How can a small helical binder grip a surface where greasy and aromatic side chains lie among charged groups and backbone atoms that need polar partners? That is the problem posed by this site on a cyclic nucleotide-binding domain-containing protein from Chryseobacterium. All structures and binding effects here are computed guesses, presumably reasonable but never measured.

Target: METLIKSILQHVPLSPEEIAACKSFWTEKILEKGDFLLRNGEVCRYDSYIISGVVKAFCINEENGNEEILFLAIDHWWATDIASFSKQKPSIYNIQAVEKTKLLQISHQSFQKMLREKLIWFNRIYFFS

Starting 84-residue binder: MNSKEIREALKQFRVDMVKEVENAEPEKIEEILGRYAEELARLVAEGLRIIAESGLSIEESIKILTQINHSTALLLKIYYFFVP

Predicted structure:
Amino acid sequence: METLIKSILQHVPLSPEEIAACKSFWTEKILEKGDFLLRNGEVCRYDSYIISGVVKAFCINEENGNEEILFLAIDHWWATDIASFSKQKPSIYNIQAVEKTKLLQISHQSFQKMLREKLIWFNRIYFFS
Amino acid sequence: MNSKEIREALKQFRVDMVKEVENAEPEKIEEILGRYAEELARLVAEGLRIIAESGLSIEESIKILTQINHSTALLLKIYYFFVP
Repeated sequence: METLIKSILQHVPLSPEEIAACKSFWTEKILEKGDFLLRNGEVCRYDSYIISGVVKAFCINEENGNEEILFLAIDHWWATDIASFSKQKPSIYNIQAVEKTKLLQISHQSFQKMLREKLIWFNRIYFFS
Repeated sequence: MNSKEIREALKQFRVDMVKEVENAEPEKIEEILGRYAEELARLVAEGLRIIAESGLSIEESIKILTQINHSTALLLKIYYFFVP
């Protein structure tokens, strides 16, 4: 949680009240080894930050049936199909835990709410300070 | 450029990009993000060169890759949420 808040503060300064509200938008999730965070064809409903663990993002090559790794993500990395999450359209790849993985997640709805609230407070802080 | 310098450049990239997007008229956001995408490509290439050429520890290399992940994720989030 603190590492994630520090990362957010590098982009936008937040008041203590805004930090507390921001923290309230995130929930923890645990994936066991082999659990899917996202499957090809599903809409990505969560923006996910890795607290600890490893996930792989991959697609299946239709010509040979093999997994083609697009990226790995480790501790303190974002592990989200950002296009699918942002546009709420089906994902073109899979995300799967390679080992037990602990995540912080924010839903698409909560992320949009956080952005609207941040923009409002940012304008007040930035232009009135 | 060394490891500390590229990591700071990647962090500053995020700060600069957010500030410019926040102050922009909506129709200009895609153009602004296009310029930042070009800058990110240069920073990523430099970060990867430093990892390849400088004999960095695995731990130090991961610090650079982590900043690349954060800056790339931020650019994409802004792009997909704010560009129609």

Each round makes substitutions in the parent, the best binder so far.

## Round 1

Q: R14L, L65F and V83A: keep or toss?

A: Toss; predicted binding worsens. The binder shifts, and its residue 14, on helix 1, trades target His11 for Phe127. Binder Phe65 still meets target Trp77, but loop residue 83 loses its backbone hydrogen bond to target Lys87. No substitution can be blamed individually.

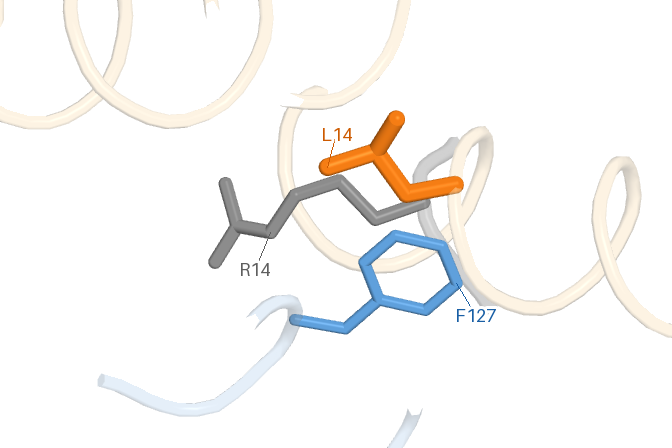
R14L near target Phe127, with the old binder overlaid on the new pose (old side chain gray, new orange, target blue). Throughout, dashed lines are the polar contacts of just the one model drawn; the text goes by what most predictions agree on, which may be fewer bonds.

## Round 2

Q: With H70N, L74M and K77M, does the binder become less sticky?

A: No, it is predicted to be stickier, and becomes the parent. On helix 3, Met77 gives up lysine's salt bridge to target Asp47 and nestles among Ile82, Phe85, Phe111 and Trp121. In the shifted pose, binder Met74 reaches target Arg124 and Ile125, while position 70 loses its hydrogen bond to target His76. Added nonpolar burial may outweigh the lost polar bonds.

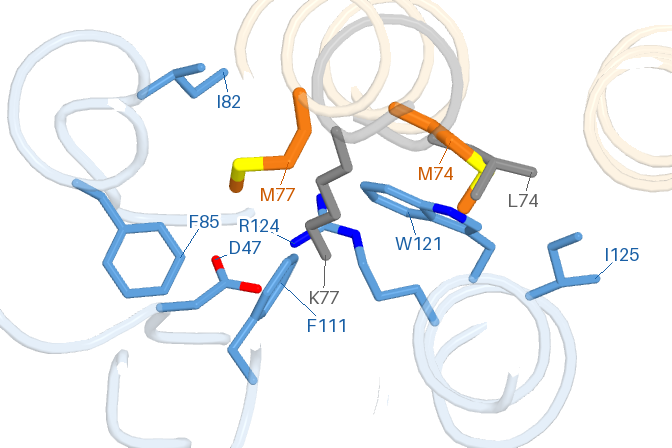
K77M and L74M with target Asp47, Ile82, Phe85, Phe111, Trp121, Arg124 and Ile125.

## Round 3

Q: What consequence does M74L have for binding?

A: Modelled binding becomes far weaker, so methionine stays. Leucine still touches target Arg124, but both it and binder Arg14 lose target Ile125. This reversal isolates position 74, where methionine's longer, unbranched chain probably fits better.

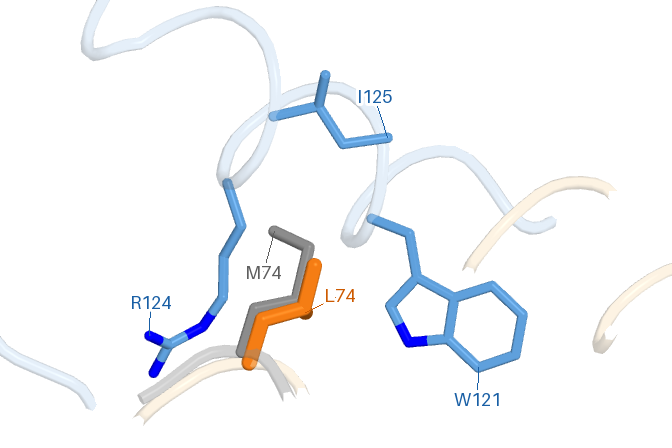
M74L with target Trp121, Arg124 and Ile125.

## Round 4

Q: What is the impact of E22V, K28E and F82L on binding strength?

A: Computed strength increases, and all three are carried forward. On helix 1, Glu22 lies against target Lys118 and Trp121; valine instead meets Phe122 and makes a backbone hydrogen bond to Lys118. Binder Leu82 keeps target Trp121 but leaves Leu115, and position 28, on helix 2, has no lasting contact. Binder Asn69 and Asn70 also regain hydrogen bonds to the target backbone, so the benefit may be distributed.

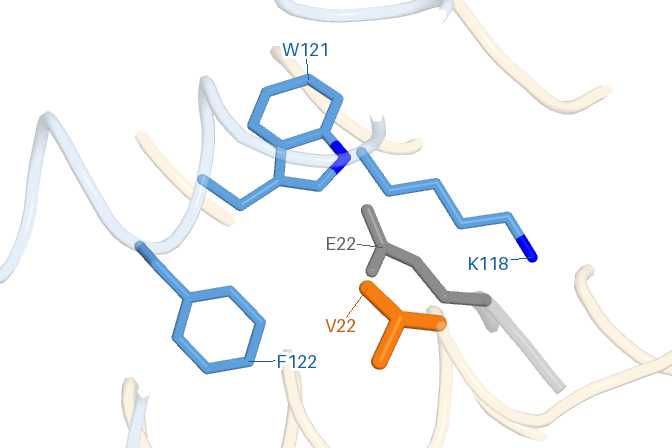
E22V with target Lys118, Trp121 and Phe122.

## Round 5

Q: How does Y80W compare with the parent in affinity?

A: Predicted affinity is closely matched, so the parent stays. Both aromatic residues rest on target Ile82 and Ala83 and keep a backbone hydrogen bond to Lys87. The larger ring trades packing against target Ser86 for Lys87, apparently an even exchange.

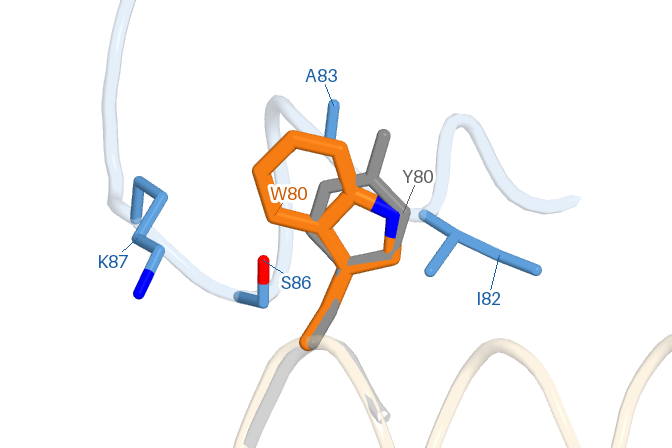
Y80W with target Ile82, Ala83, Ser86 and Lys87.

## Round 6

Q: V22L, N23Q and L76F: keep or toss?

A: Either; expected binding is about the same, and the parent stands. Binder Leu22 still meets target Phe122, binder Phe76 still meets target Ile82, and position 23 finds no steady partner. The extra bulk seems to add little.

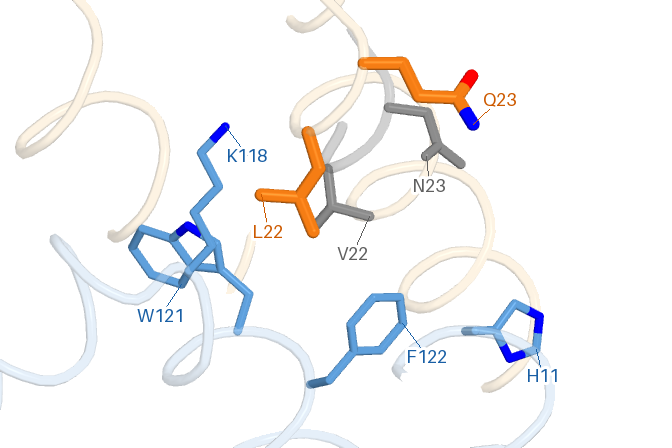
V22L and N23Q with target His11, Lys118, Trp121 and Phe122.

## Round 7

Q: Does M77R make the binder less sticky?

A: Yes, in the prediction, so methionine remains. Arginine restores the salt bridge to target Asp47 but loses Phe85 and Trp121. The binder shifts, and helix 1 loses contacts with target Phe122 and Ile125. Filling this aromatic pocket appears to be worth more than pairing with the nearby charge.

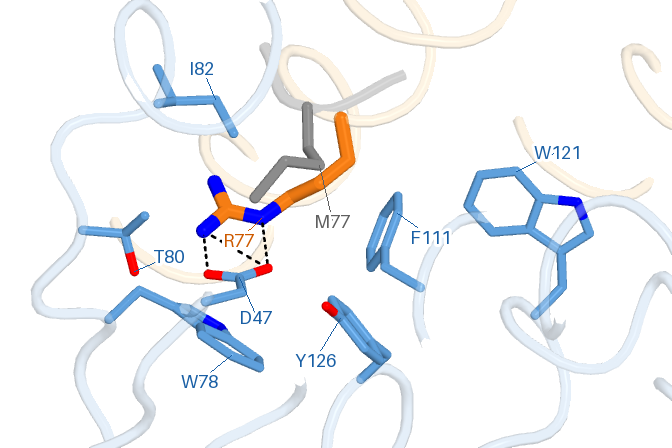
M77R with target Asp47, Ile82, Phe111, Trp121 and Tyr126.

## Round 8

Q: What does T66Y do to binding?

A: Predicted binding becomes much weaker, and threonine stays. On helix 3, Thr66 hydrogen-bonds to target Trp77; tyrosine bonds to the His76 backbone instead. Binder Asn69 and Asn70 lose their bonds to the target backbone, and binder Ala73 leaves target Trp78. The large ring may pry this stretch away.

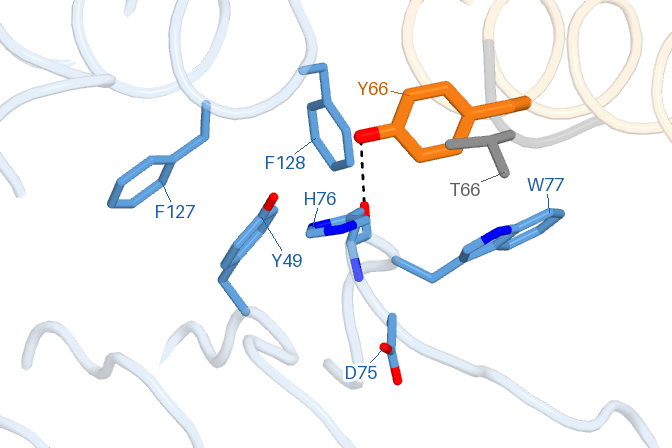
T66Y with target Tyr49, Asp75, His76 and Trp77.

## Round 9

Q: How do R14E, F81L and L82F affect binding strength?

A: Modelled strength decreases, so none is kept. Near the end of helix 3, Leu81 loses phenylalanine's contacts with target Phe85 and Leu115. Binder residue 82 moves from target Trp121 to Leu115, while binder Glu14 retains target Ile125. An underfilled pocket at 81 is plausible, though not tested alone.

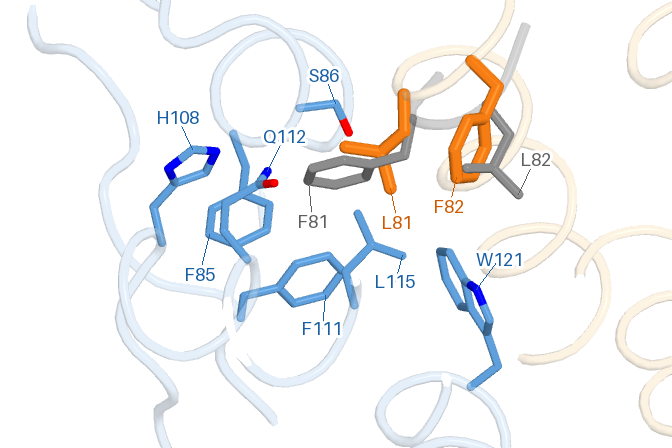
F81L and L82F with target Phe85, Ser86, Phe111, Leu115 and Trp121.

## Round 10

Q: How does the affinity of N23F compare with the parent's?

A: The two are computed to be about equal, and asparagine stays. Neither side chain steadily engages the target from this helix 1 position, which probably explains the tie.

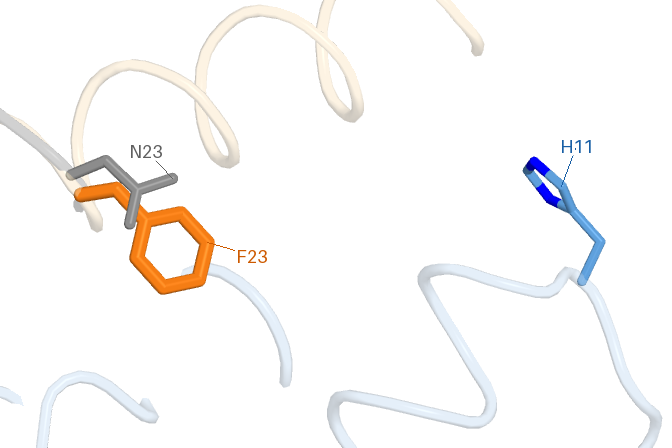
N23F with target His11.

## Round 11

Q: V22M, I32V and M77R: keep or toss?

A: Toss; binding is predicted to worsen. Binder Arg77 again pairs with target Asp47 while losing Phe85 and Trp121. Binder Met22 keeps target Phe122 but drops the bond to Lys118, and position 32, on helix 2, stays out of the interface. Round 7 makes arginine the likeliest cause.

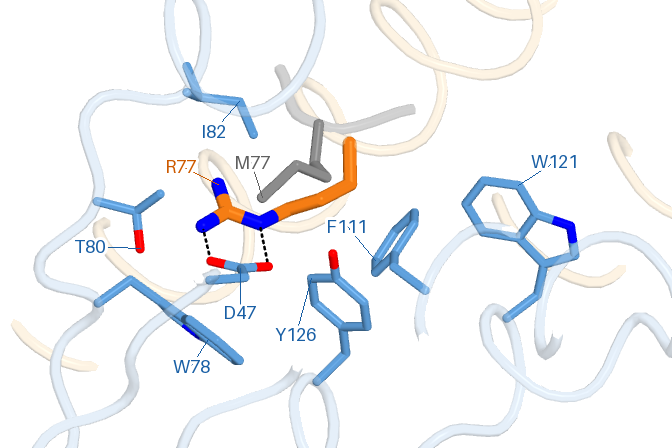
M77R with target Asp47, Trp78, Ile82, Phe111 and Trp121.

## Round 12

Q: Is the binder less sticky with V18W, Y80A and F81Y?

A: Yes, it is modelled as less sticky, and the parent remains. On helix 1, Trp18 adds target Ile8, Val12 and Tyr126 to valine's contacts, and binder Tyr81 hydrogen-bonds to target His108 but loses Trp121. Binder Ala80 only grazes the target and no longer bonds to its Lys87. Losing that ring may outweigh the gains, but the effects cannot be separated.

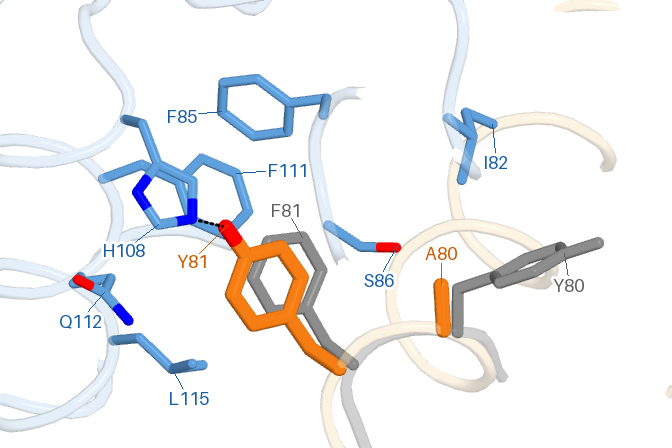
F81Y and Y80A with target Ile82, Phe85, Ser86, His108 and Phe111.

## Round 13

Q: What follows for binding from R14Y, Y80R and L82A?

A: Expected binding is far weaker, and all are dropped. In the parent, these positions touch target Ile125, the patch around Ile82, and Trp121, respectively. Lost nonpolar packing could be responsible, but the variant cannot be placed reliably, so its contacts are unknown.

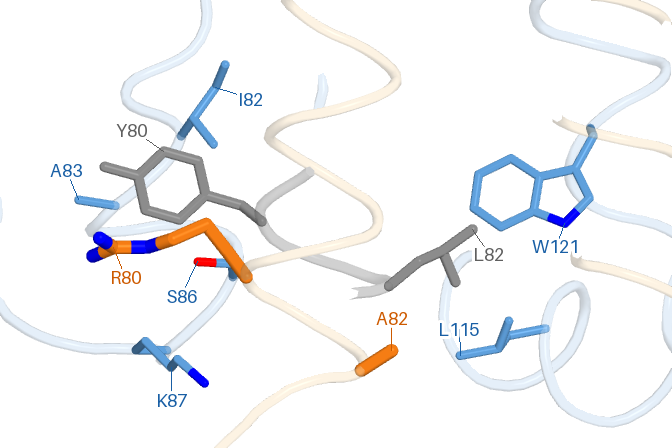
Y80R and L82A with target Ile82, Ala83, Lys87 and Trp121.

## Round 14

Q: What impact do N70Y, M77L and I78K have on binding strength?

A: Predicted strength falls sharply, so the parent holds. Its Asn70 hydrogen-bonds to target His76 and Trp78, and its Met77 and Ile78 both touch target Trp121. Crowding the polar site or putting a charge beside that ring might be costly, but the new pose is too uncertain to tell.

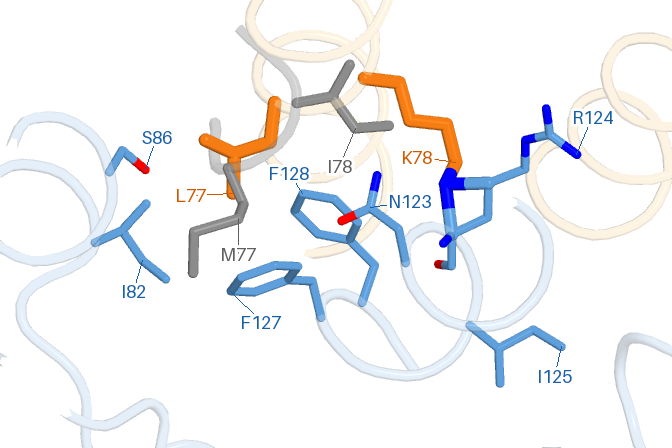
M77L and I78K with target Ile82, Ser86, Arg124 and Ile125.

## Round 15

Q: How does N69Q compare with the parent in affinity?

A: It is predicted to outperform the parent, and replaces it. On helix 3, both amides lie against target Trp77 and hydrogen-bond to the Trp78 backbone. The extra methylene may ease that bond's geometry, but the unchanged contacts do not explain the gain.

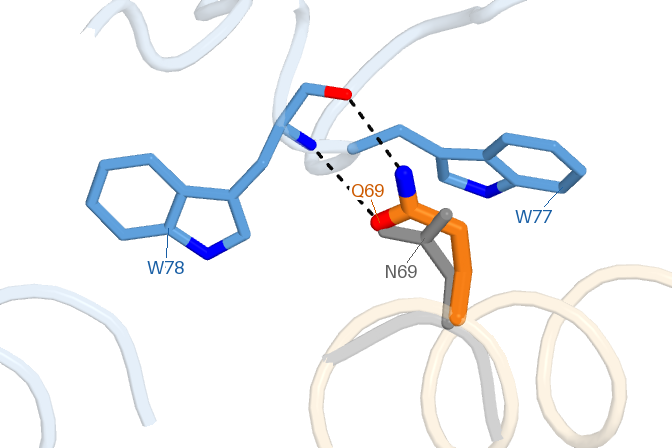
N69Q with target Trp77 and Trp78.

## Round 16

Q: I62V: keep or toss?

A: Either; computed binding hardly changes, and isoleucine stays. Both side chains only brush target Ile74 from helix 3, so removing one carbon presumably costs little.

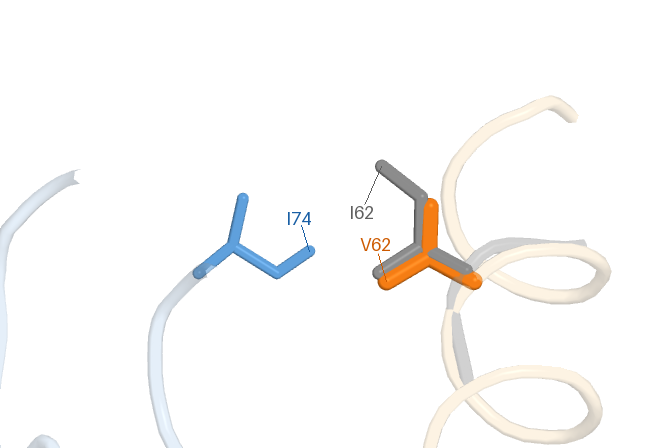
I62V with target Ile74.

## The resulting binder

The best design comes from round 15 and carries E22V, K28E, N69Q, H70N, L74M, K77M and F82L. It is predicted to bind far better than the start, with a confidently modelled interface.

Final binder: MNSKEIREALKQFRVDMVKEVVNAEPEEIEEILGRYAEELARLVAEGLRIIAESGLSIEESIKILTQIQNSTAMLLMIYYFLVP

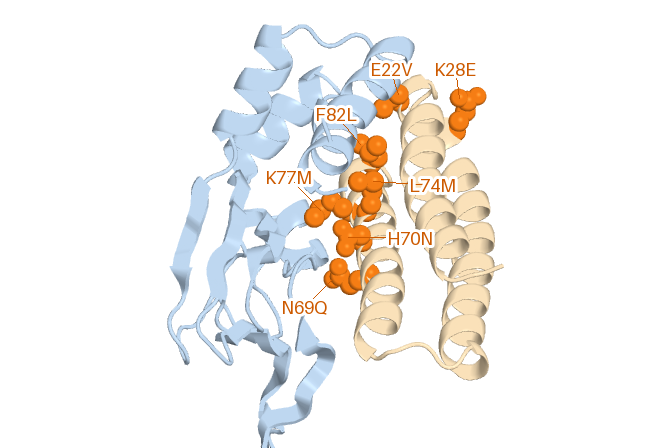
The final complex, with the target pale blue, the binder pale orange and substituted side chains as orange spheres.

## What the target wants

The predictions favor a helix 3 with two chemistries. Its polar Thr66, Gln69 and Asn70 hydrogen-bond along target His76 to Trp78. Farther on, flexible Met74 reaches target Ile125, nonpolar Met77 and Phe81 fill the pocket around target Phe85, Phe111 and Trp121, and an aromatic residue at 80 covers target Ile82. Binder Ile78 and Leu82, with helix 1 valines 15, 18 and 22, add aliphatic packing across target Trp121, Phe122 and Ile125.

The predictions disfavor tyrosine at binder position 66, leucine at 74 and arginine at 77, despite its salt bridge. Less certainly, since these changes come in combinations, they also discourage shrinking residue 80 or 81, enlarging 70, or placing a charge at 78 or 80.